Stepwise mutation of a nanobody directed at the sulfur carrier protein ThiS

The starting design is a 118-residue nanobody (VHH) that lies against the strands and neighbouring loops of the bacterial sulfur carrier protein ThiS, mainly through its CDR3 loop and one face of its framework. Nothing here rests on measurement: all structures and outcomes are computed. Residues are numbered sequentially along each chain, not by an antibody convention.

Target sequence: MSAFFERMRVRYGQQEYEFSERMRVRALLEKLNVLPETVVVVRNEEIVTEDDWLDVEDEVELIRVVSGGFVGV

Starting design: QVQLQESGGGLVQAGGSLRLSCAGSGRNPSIYLDAWFRQAPGKEREFVSSIAVETGKTVYRDSVKGRFTIARDNAANAVYLQMNSLKPEDTAVYYCAALDFRKGLAYWGQGTQVTVSS

The predicted pose of the binder on its target:
């Protein structure tokens, strides 16, 4: 039942994506052609790393790195 | 504009301790996570620890669990990283970060060097 509506939602700036399967963070970044050093990845309000899993129904935010460091946008 | 400044880095022998501080100014209400990252020369930036502003929930990379402790002092608007049992592989520039969910931006400090000698 829940799998019928399970989708991972990903936001990156103004862009939104949905995926129907789990994947590692690094796989997500590769699919979106995003360099890991330009973003911080947050899964359900927790920072995660390239080797962490993203599951269906997760809310994922790719947050661009700005100010005080190297510029991402 | 959010401004972050790290301090407390230095040279320490293996097994020693350091406490890093991150002073923040210009914080806005949509900052929801504070975090520490580190970067060694020639290596990619890596996550170290985070703390949620509202809940106080902490997250640590596996290699630092039990040795490092992140804490937030809301009254001082400051974030700390207590680093114990330091190892040479902890040598890096440490950066604090503040994440603004609504703006989709991560504010980043200038970094503080930590060097652990054997």
């Amino acid at each position: 039942m829940s799998a019928f509506f399970e989708r991972m939602r990903v936001r990156y700036g103004q862009q939104e994506y949905e995926f129907s399967e789990r994947m590692r963070v690094r796989a997500l970044l590769e699919k979106l052609n995003v360099l890991p050093e330009t973003v911080v990845v947050v899964r359900n309000e927790e920072i995660v790393t390239e080797d962490d899993w993203l599951d269906v129904e997760d809310e994922v935010e790719l947050i661009r790195v700005v100010s005080g460091g190297f510029v991402g946008v | 504009q959010v401004q972050l400044q790290e301090s407390g880095g230095g040279l320490v022998q293996a097994g020693g301790s350091l406490r890093l501080s991150c002073a923040g100014s210009g914080r806005n209400p949509s900052i929801y996570l504070d975090a520490w990252f580190r970067q060694a020369p020639g290596k990619e930036r890596e996550f170290v620890s985070s703390i949620a502003v509202e809940t106080g929930k902490t997250v640590y990379r596996d290699s630092v669990k039990g040795r490092f402790t992140i804490a937030r002092d809301n009254a001082a608007n400051a974030v700390y990283l207590q680093m114990n049992s330091l190892k040479p592989e902890d040598t890096a520039v440490y950066y604090c970060a503040a994440l603004d969910f609504r703006k989709g931006l991560a504010y980043w400090g200038q970094g503080t060097q930590v060097t652990v000698s054997s």

The backbone of binder Gly104 and Ala106 hydrogen-bonds to that of target Arg64, and Ala106 also bonds to target Val66. Binder Leu33, Phe37, Phe47 and Leu99 gather around target Ile47, and this nonpolar cluster extends to target Val40 and Ile63. Acidic residues border the site: target Glu46 forms a salt bridge with binder Lys57, while target Glu50 lies near the similarly charged binder Glu44. The starting design serves as the first working design, and all mutations are in the binder.

Upon L33V, in CDR1, the complex is predicted to form about as readily as before. Leu33 rests against target Ile47, whereas the shorter valine makes no lasting contact. The loss seems tolerable, perhaps because other binder residues also cover Ile47. The working design keeps Leu33.

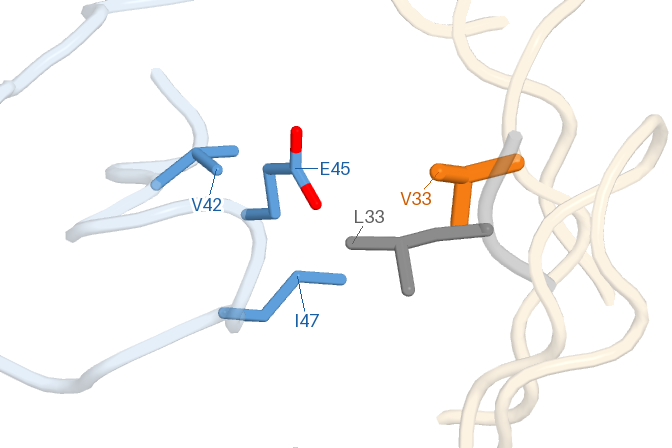
L33V beside target Val42, Glu45 and Ile47, with the old side chain in gray, the new one in orange and target residues in blue. In every panel, a dashed line is a polar contact in that particular model; the text counts only contacts that most of the models share.

For the CDR3 variant L105D+A106E, the prediction is that it binds worse. Leu105 touches target Val66, and Ala106 pairs with the target backbone. With both made acidic, the binder cannot be placed reliably. Adjacent charges may disturb this closely paired segment, but neither mutation can be blamed alone, and both are dropped.

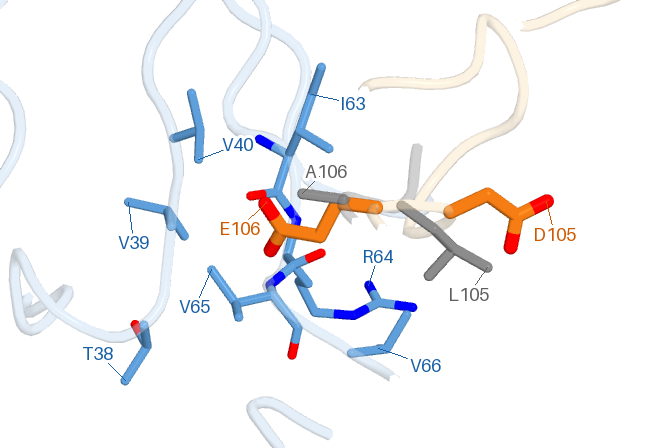
L105D+A106E laid onto the earlier design's pose, near target Val40, Arg64, Val65 and Val66.

Consider S50G+V59E, in CDR2. Relative to the working design, predicted affinity is lowered. Ser50 grazes target Ile47 and Val59 lies against target Glu46, but the variant has no dependable modelled position. Repulsion between the new glutamate and Glu46 is plausible, as is loosening by glycine. The pair is not kept.

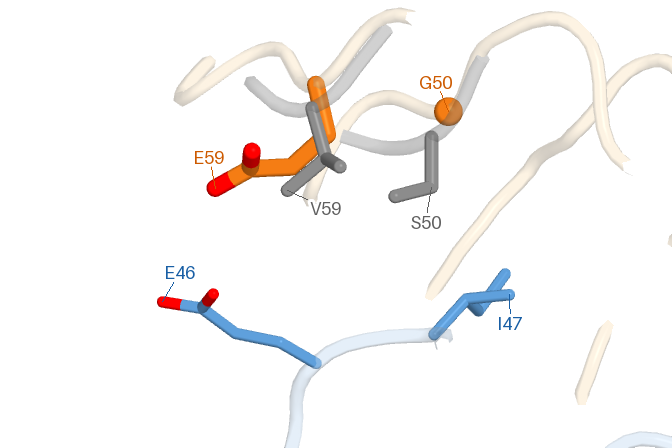
S50G+V59E with target Glu46 and Ile47.

The CDR3 mutation L99P weakens predicted binding. Leu99 contacts target Ile47 and Ile63, and no convincing arrangement emerges with proline. Proline has less reach and constrains the backbone, either of which could unsettle the base of the loop. Leu99 stays.

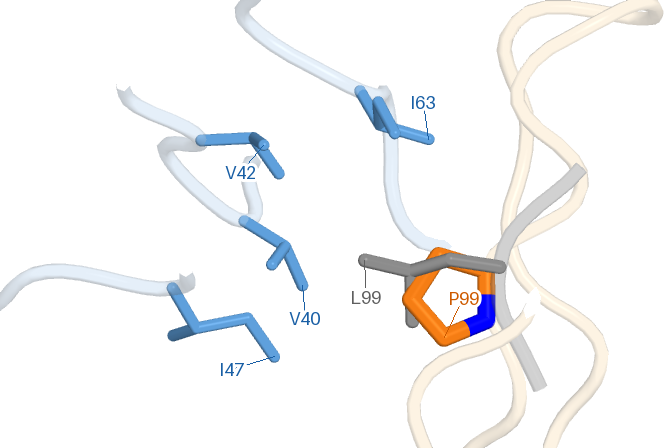
L99P with target Val40, Val42, Ile47 and Ile63.

In the Y32F+F101R variant, the modelled interaction is greatly strengthened. In CDR1, Tyr32 has no stable contact, whereas Phe32 settles against target Val42, Glu61 and Ile63. Without its hydroxyl, the ring is probably easier to bury on this largely nonpolar patch. In CDR3, Phe101 only brushes target Glu61, whereas Arg101 lies along it and forms salt bridges with both Glu61 and target Glu45. The nearby positive charge of target Arg11 is evidently tolerated. This step does not separate the contributions of the mutations, and both enter the working design.

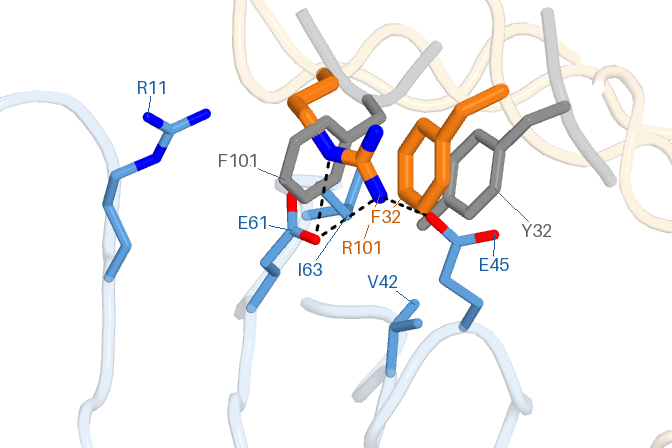
Y32F+F101R with target Arg11, Val42, Glu45, Glu61 and Ile63.

Upon F32S, the complex is expected to form far less readily. The small, polar serine retains none of the ring's contacts with target Val42, Glu61 and Ile63. Since binder Arg101 is still present, this step indicates that Phe32 matters in its own right, and the ring is retained.

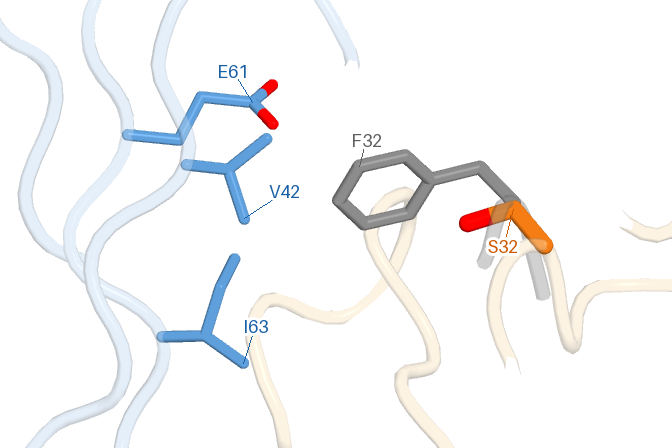
F32S with target Val42, Glu61 and Ile63.

The V59G+R101T variant is computed to bind far worse. Gly59 gives up the contact with target Glu46, and Thr101 merely skims target Arg11 and Glu61, with neither salt bridge remaining. A short, neutral side chain probably cannot stand in for arginine, although the missing valine may contribute. Neither mutation is adopted.

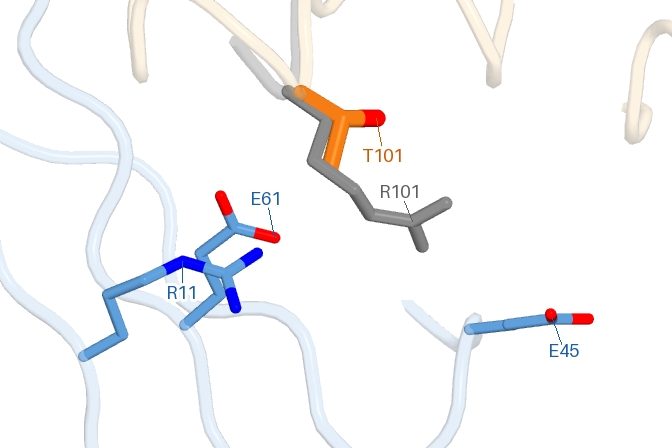
R101T with target Arg11, Glu45 and Glu61.

Consider R101Y+L105R. Predicted affinity falls far below that of the working design. The variant's placement is uncertain, so its contacts cannot be read. Tyrosine lacks the charge that pairs with target Glu45 and Glu61, and arginine at binder position 105 could be repelled by target Arg64. Either might explain the result, and both are discarded.

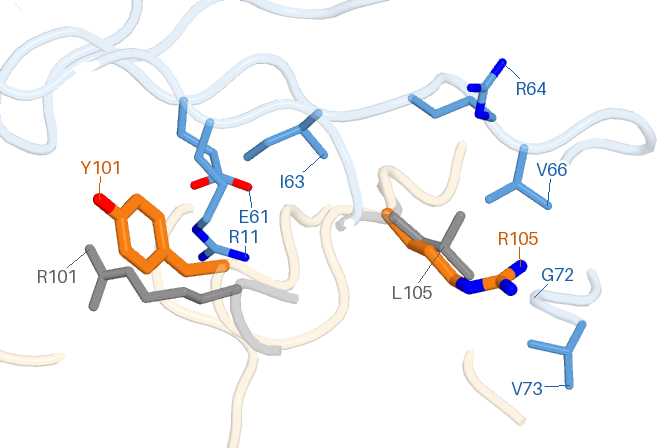
R101Y+L105R with target Arg11, Glu61, Ile63, Arg64 and Val66.

Spanning CDR1 and CDR3, F32Y+G104P sharply weakens predicted binding. Tyr32 still meets target Val42 but touches target Glu45 in place of Glu61 and Ile63. Pro104, which has no amide hydrogen and little backbone freedom, loses glycine's hydrogen bond to target Arg64 and makes only glancing contacts. Elsewhere, binder Arg101 loses its bridge to target Glu61, and binder Leu33 and Leu105 part from target Val42 and Val66, respectively. This wider disruption cannot be assigned to one mutation, and the working design stands.

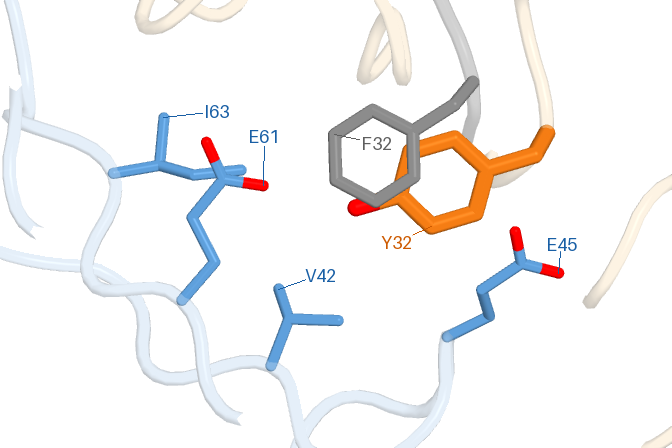
F32Y with target Val42, Glu45, Glu61 and Ile63.

In the L99M variant, the computed interaction is weakened. Leu99 in the working design reaches target Val40, Ile47 and Ile63, of which methionine keeps only Val40. The backbone bond between binder Ala106 and target Val66 also disappears. The flexible, unbranched chain seems to fill this space less well, so leucine remains.

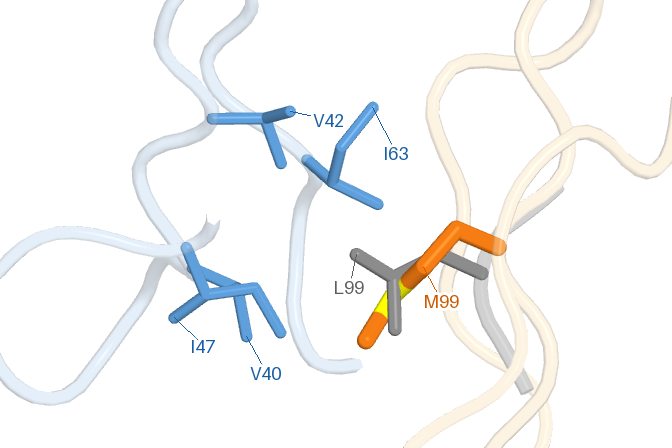
L99M with target Val40, Val42, Ile47 and Ile63.

Upon F32I, the complex is predicted to form much less readily. Although nonpolar, isoleucine holds no steady contact with the patch at target Val42, Glu61 and Ile63. Hydrophobicity alone appears insufficient, and the mutation is set aside.

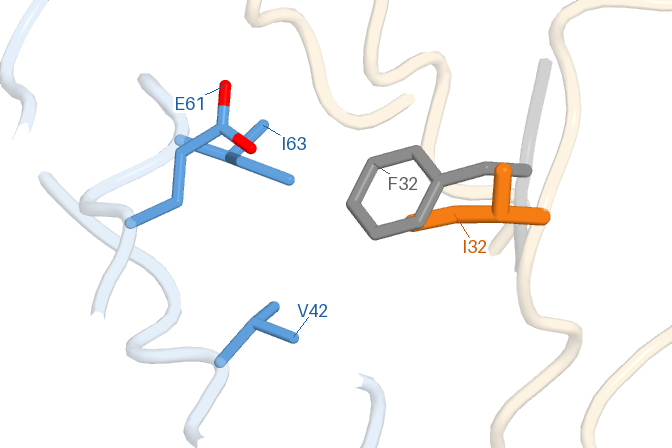
F32I with target Val42, Glu61 and Ile63.

As for F32L, this variant is expected to bind far worse. Where Phe32 has defined contacts, leucine yields no trustworthy arrangement of the complex. Taken with serine and isoleucine, this suggests that the patch needs the reach and flat face of an aromatic ring. Phe32 stays.

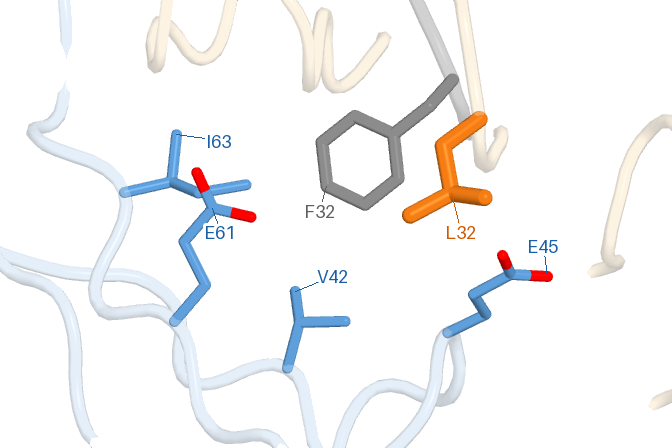
F32L with target Val42, Glu45, Glu61 and Ile63.

Consider R101N+G104W, both in CDR3. Modelled affinity is greatly lowered, and the binder's position is unresolved. Asparagine cannot reproduce the salt bridges to target Glu45 and Glu61, and tryptophan adds bulk where glycine approaches the backbone of target Arg64. Either could be responsible, and neither is carried forward.

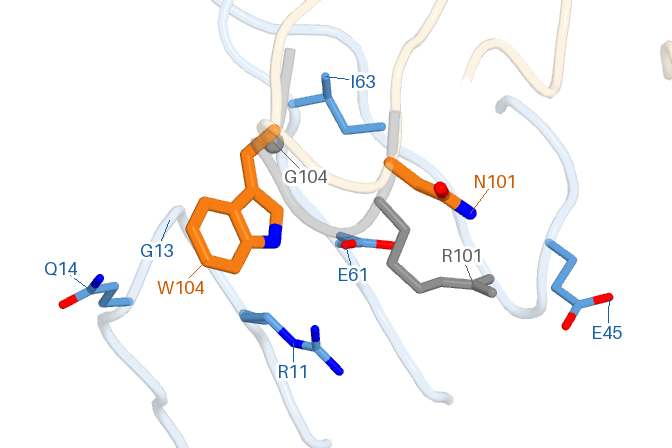
R101N+G104W with target Arg11, Gly13, Gln14, Glu45, Glu61 and Ile63.

The CDR1 and CDR2 combination F32L+S50G greatly weakens predicted binding. It removes both the ring that covers target Val42 and Ile63 and the serine beside target Ile47, leaving no reliable placement. F32L alone causes a large loss, so this step shows only that S50G does not rescue it. The working design is unchanged.

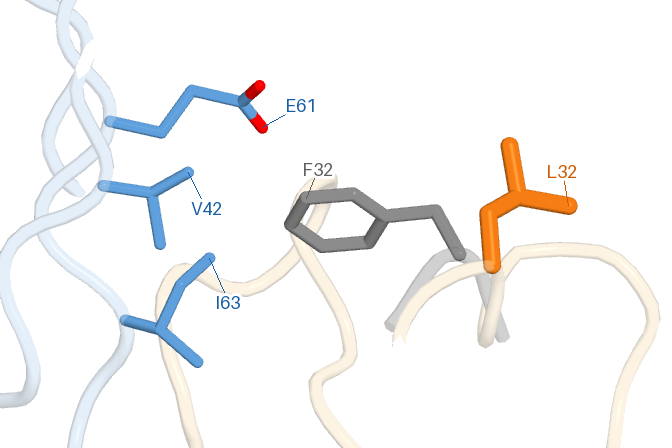
F32L, with the variant laid onto the earlier design's pose, near target Val42, Glu61 and Ile63.

In the L105W variant, the predicted interaction is much weaker. Leu105 rests on target Val66, between the binder residues that pair with the target backbone. The large indole may crowd that pairing, although the modelled complex is too uncertain to show this. Tryptophan is not kept.

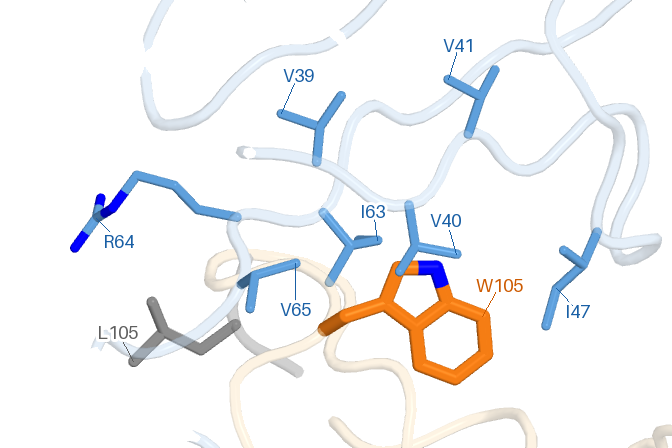
L105W laid onto the earlier design's pose, near target Val40, Ile47, Ile63, Arg64 and Val65.

Upon L105E, the complex is predicted to form more readily. Glutamate preserves leucine's contact with target Val66, lies against target Arg64 and forms a salt bridge with it. Binder Lys103 also gains a backbone hydrogen bond to Arg64. These gains apparently outweigh the loss of the bridge from binder Lys57 to target Glu46, the contact of binder Leu99 with target Ile47, and the bond from binder Ala106 to target Val66. The earlier L105D+A106E may have fared differently because aspartate is shorter or because of A106E. L105E joins the working design.

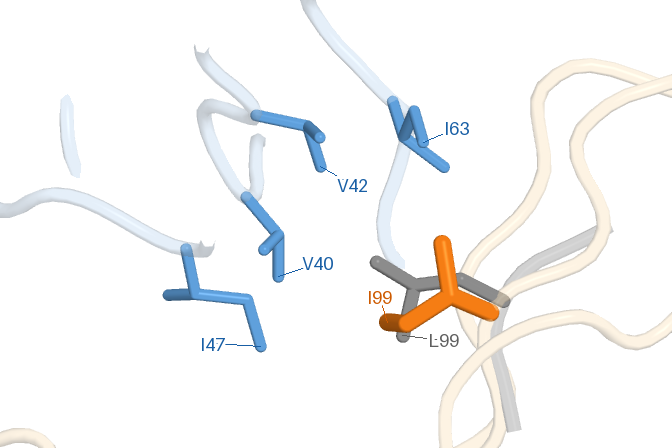
L105E with target Ile63, Arg64 and Val66.

The L99I variant, which comes just before L105E in the order of steps and is therefore compared with the working design that still has Leu105, is computed to bind far worse. Isoleucine keeps target Val40 and Ile63 but loses Ile47. Binder Phe32 also leaves target Ile63, and binder Leu33 leaves target Val42. Branching closer to the backbone may displace these CDR1 neighbours, and Leu99 is retained.

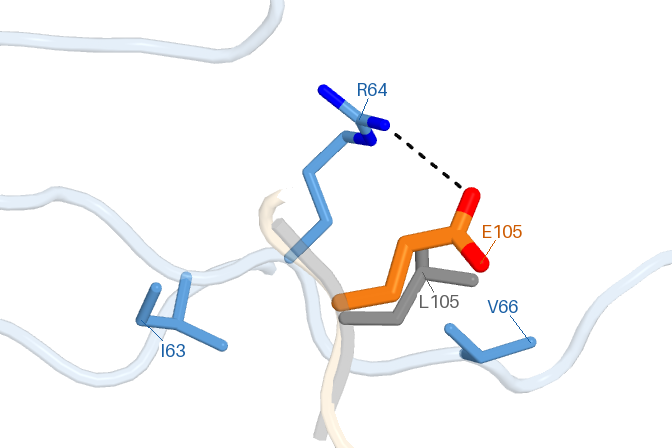
L105E, the mutation carried forward in place of L99I, with target Ile63, Arg64 and Val66.

Consider N28T, in CDR1. Relative to the working design with Glu105, predicted affinity is about the same. Neither side chain stays in contact with the target. Binder Ala106 and Tyr107 regain contacts with target Val66, and binder Glu44 is no longer close to target Glu50, but these shifts bring no clear benefit. Asn28 stays.

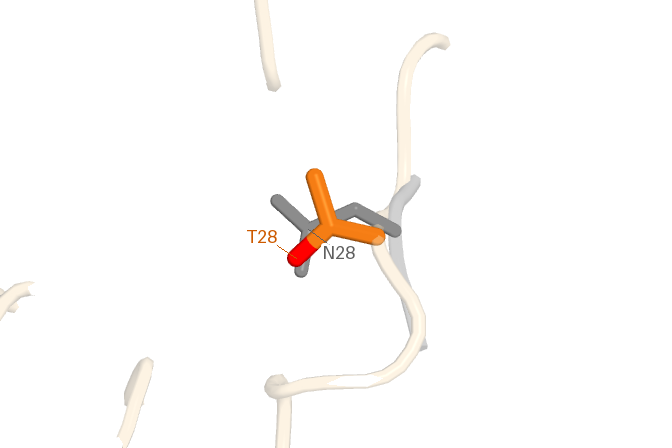
N28T, with no target residue close enough to be drawn.

The best design overall carries Y32F+F101R+L105E. It has a confidently modelled interface and is predicted to bind far better than the starting design.

Final design: QVQLQESGGGLVQAGGSLRLSCAGSGRNPSIFLDAWFRQAPGKEREFVSSIAVETGKTVYRDSVKGRFTIARDNAANAVYLQMNSLKPEDTAVYYCAALDRRKGEAYWGQGTQVTVSS

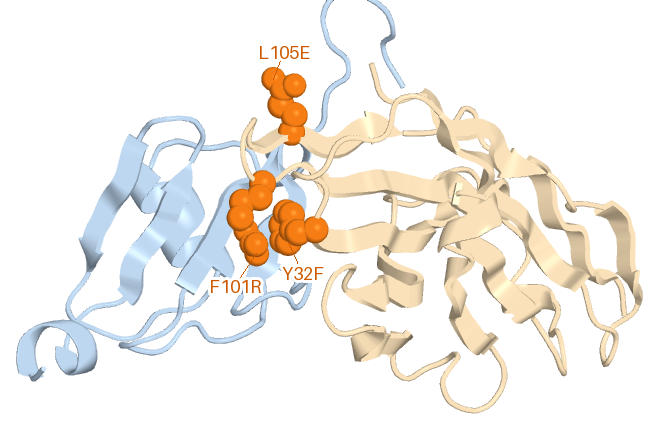
The final complex, with the target in pale blue, the binder in pale orange and side chains that differ from the start as orange spheres.

The predictions favor a binder that covers the nonpolar surface of ThiS at Val40, Val42, Ile47 and Ile63 while matching the charges around it. Binder position 32 is best served by phenylalanine and position 99 by leucine, supported by framework Phe37, Phe47 and Trp108. Binder position 101 suits a long positive side chain that reaches target Glu45 and Glu61, and position 105 suits a glutamate facing target Arg64. Small residues at binder positions 104 and 106 appear to suit the backbone pairing, although they, like Arg101, are changed only in combination. The predictions disfavor small or aliphatic replacements for binder Phe32, reshaping of Leu99 even to methionine or isoleucine, tryptophan at position 105, and combinations that remove Arg101.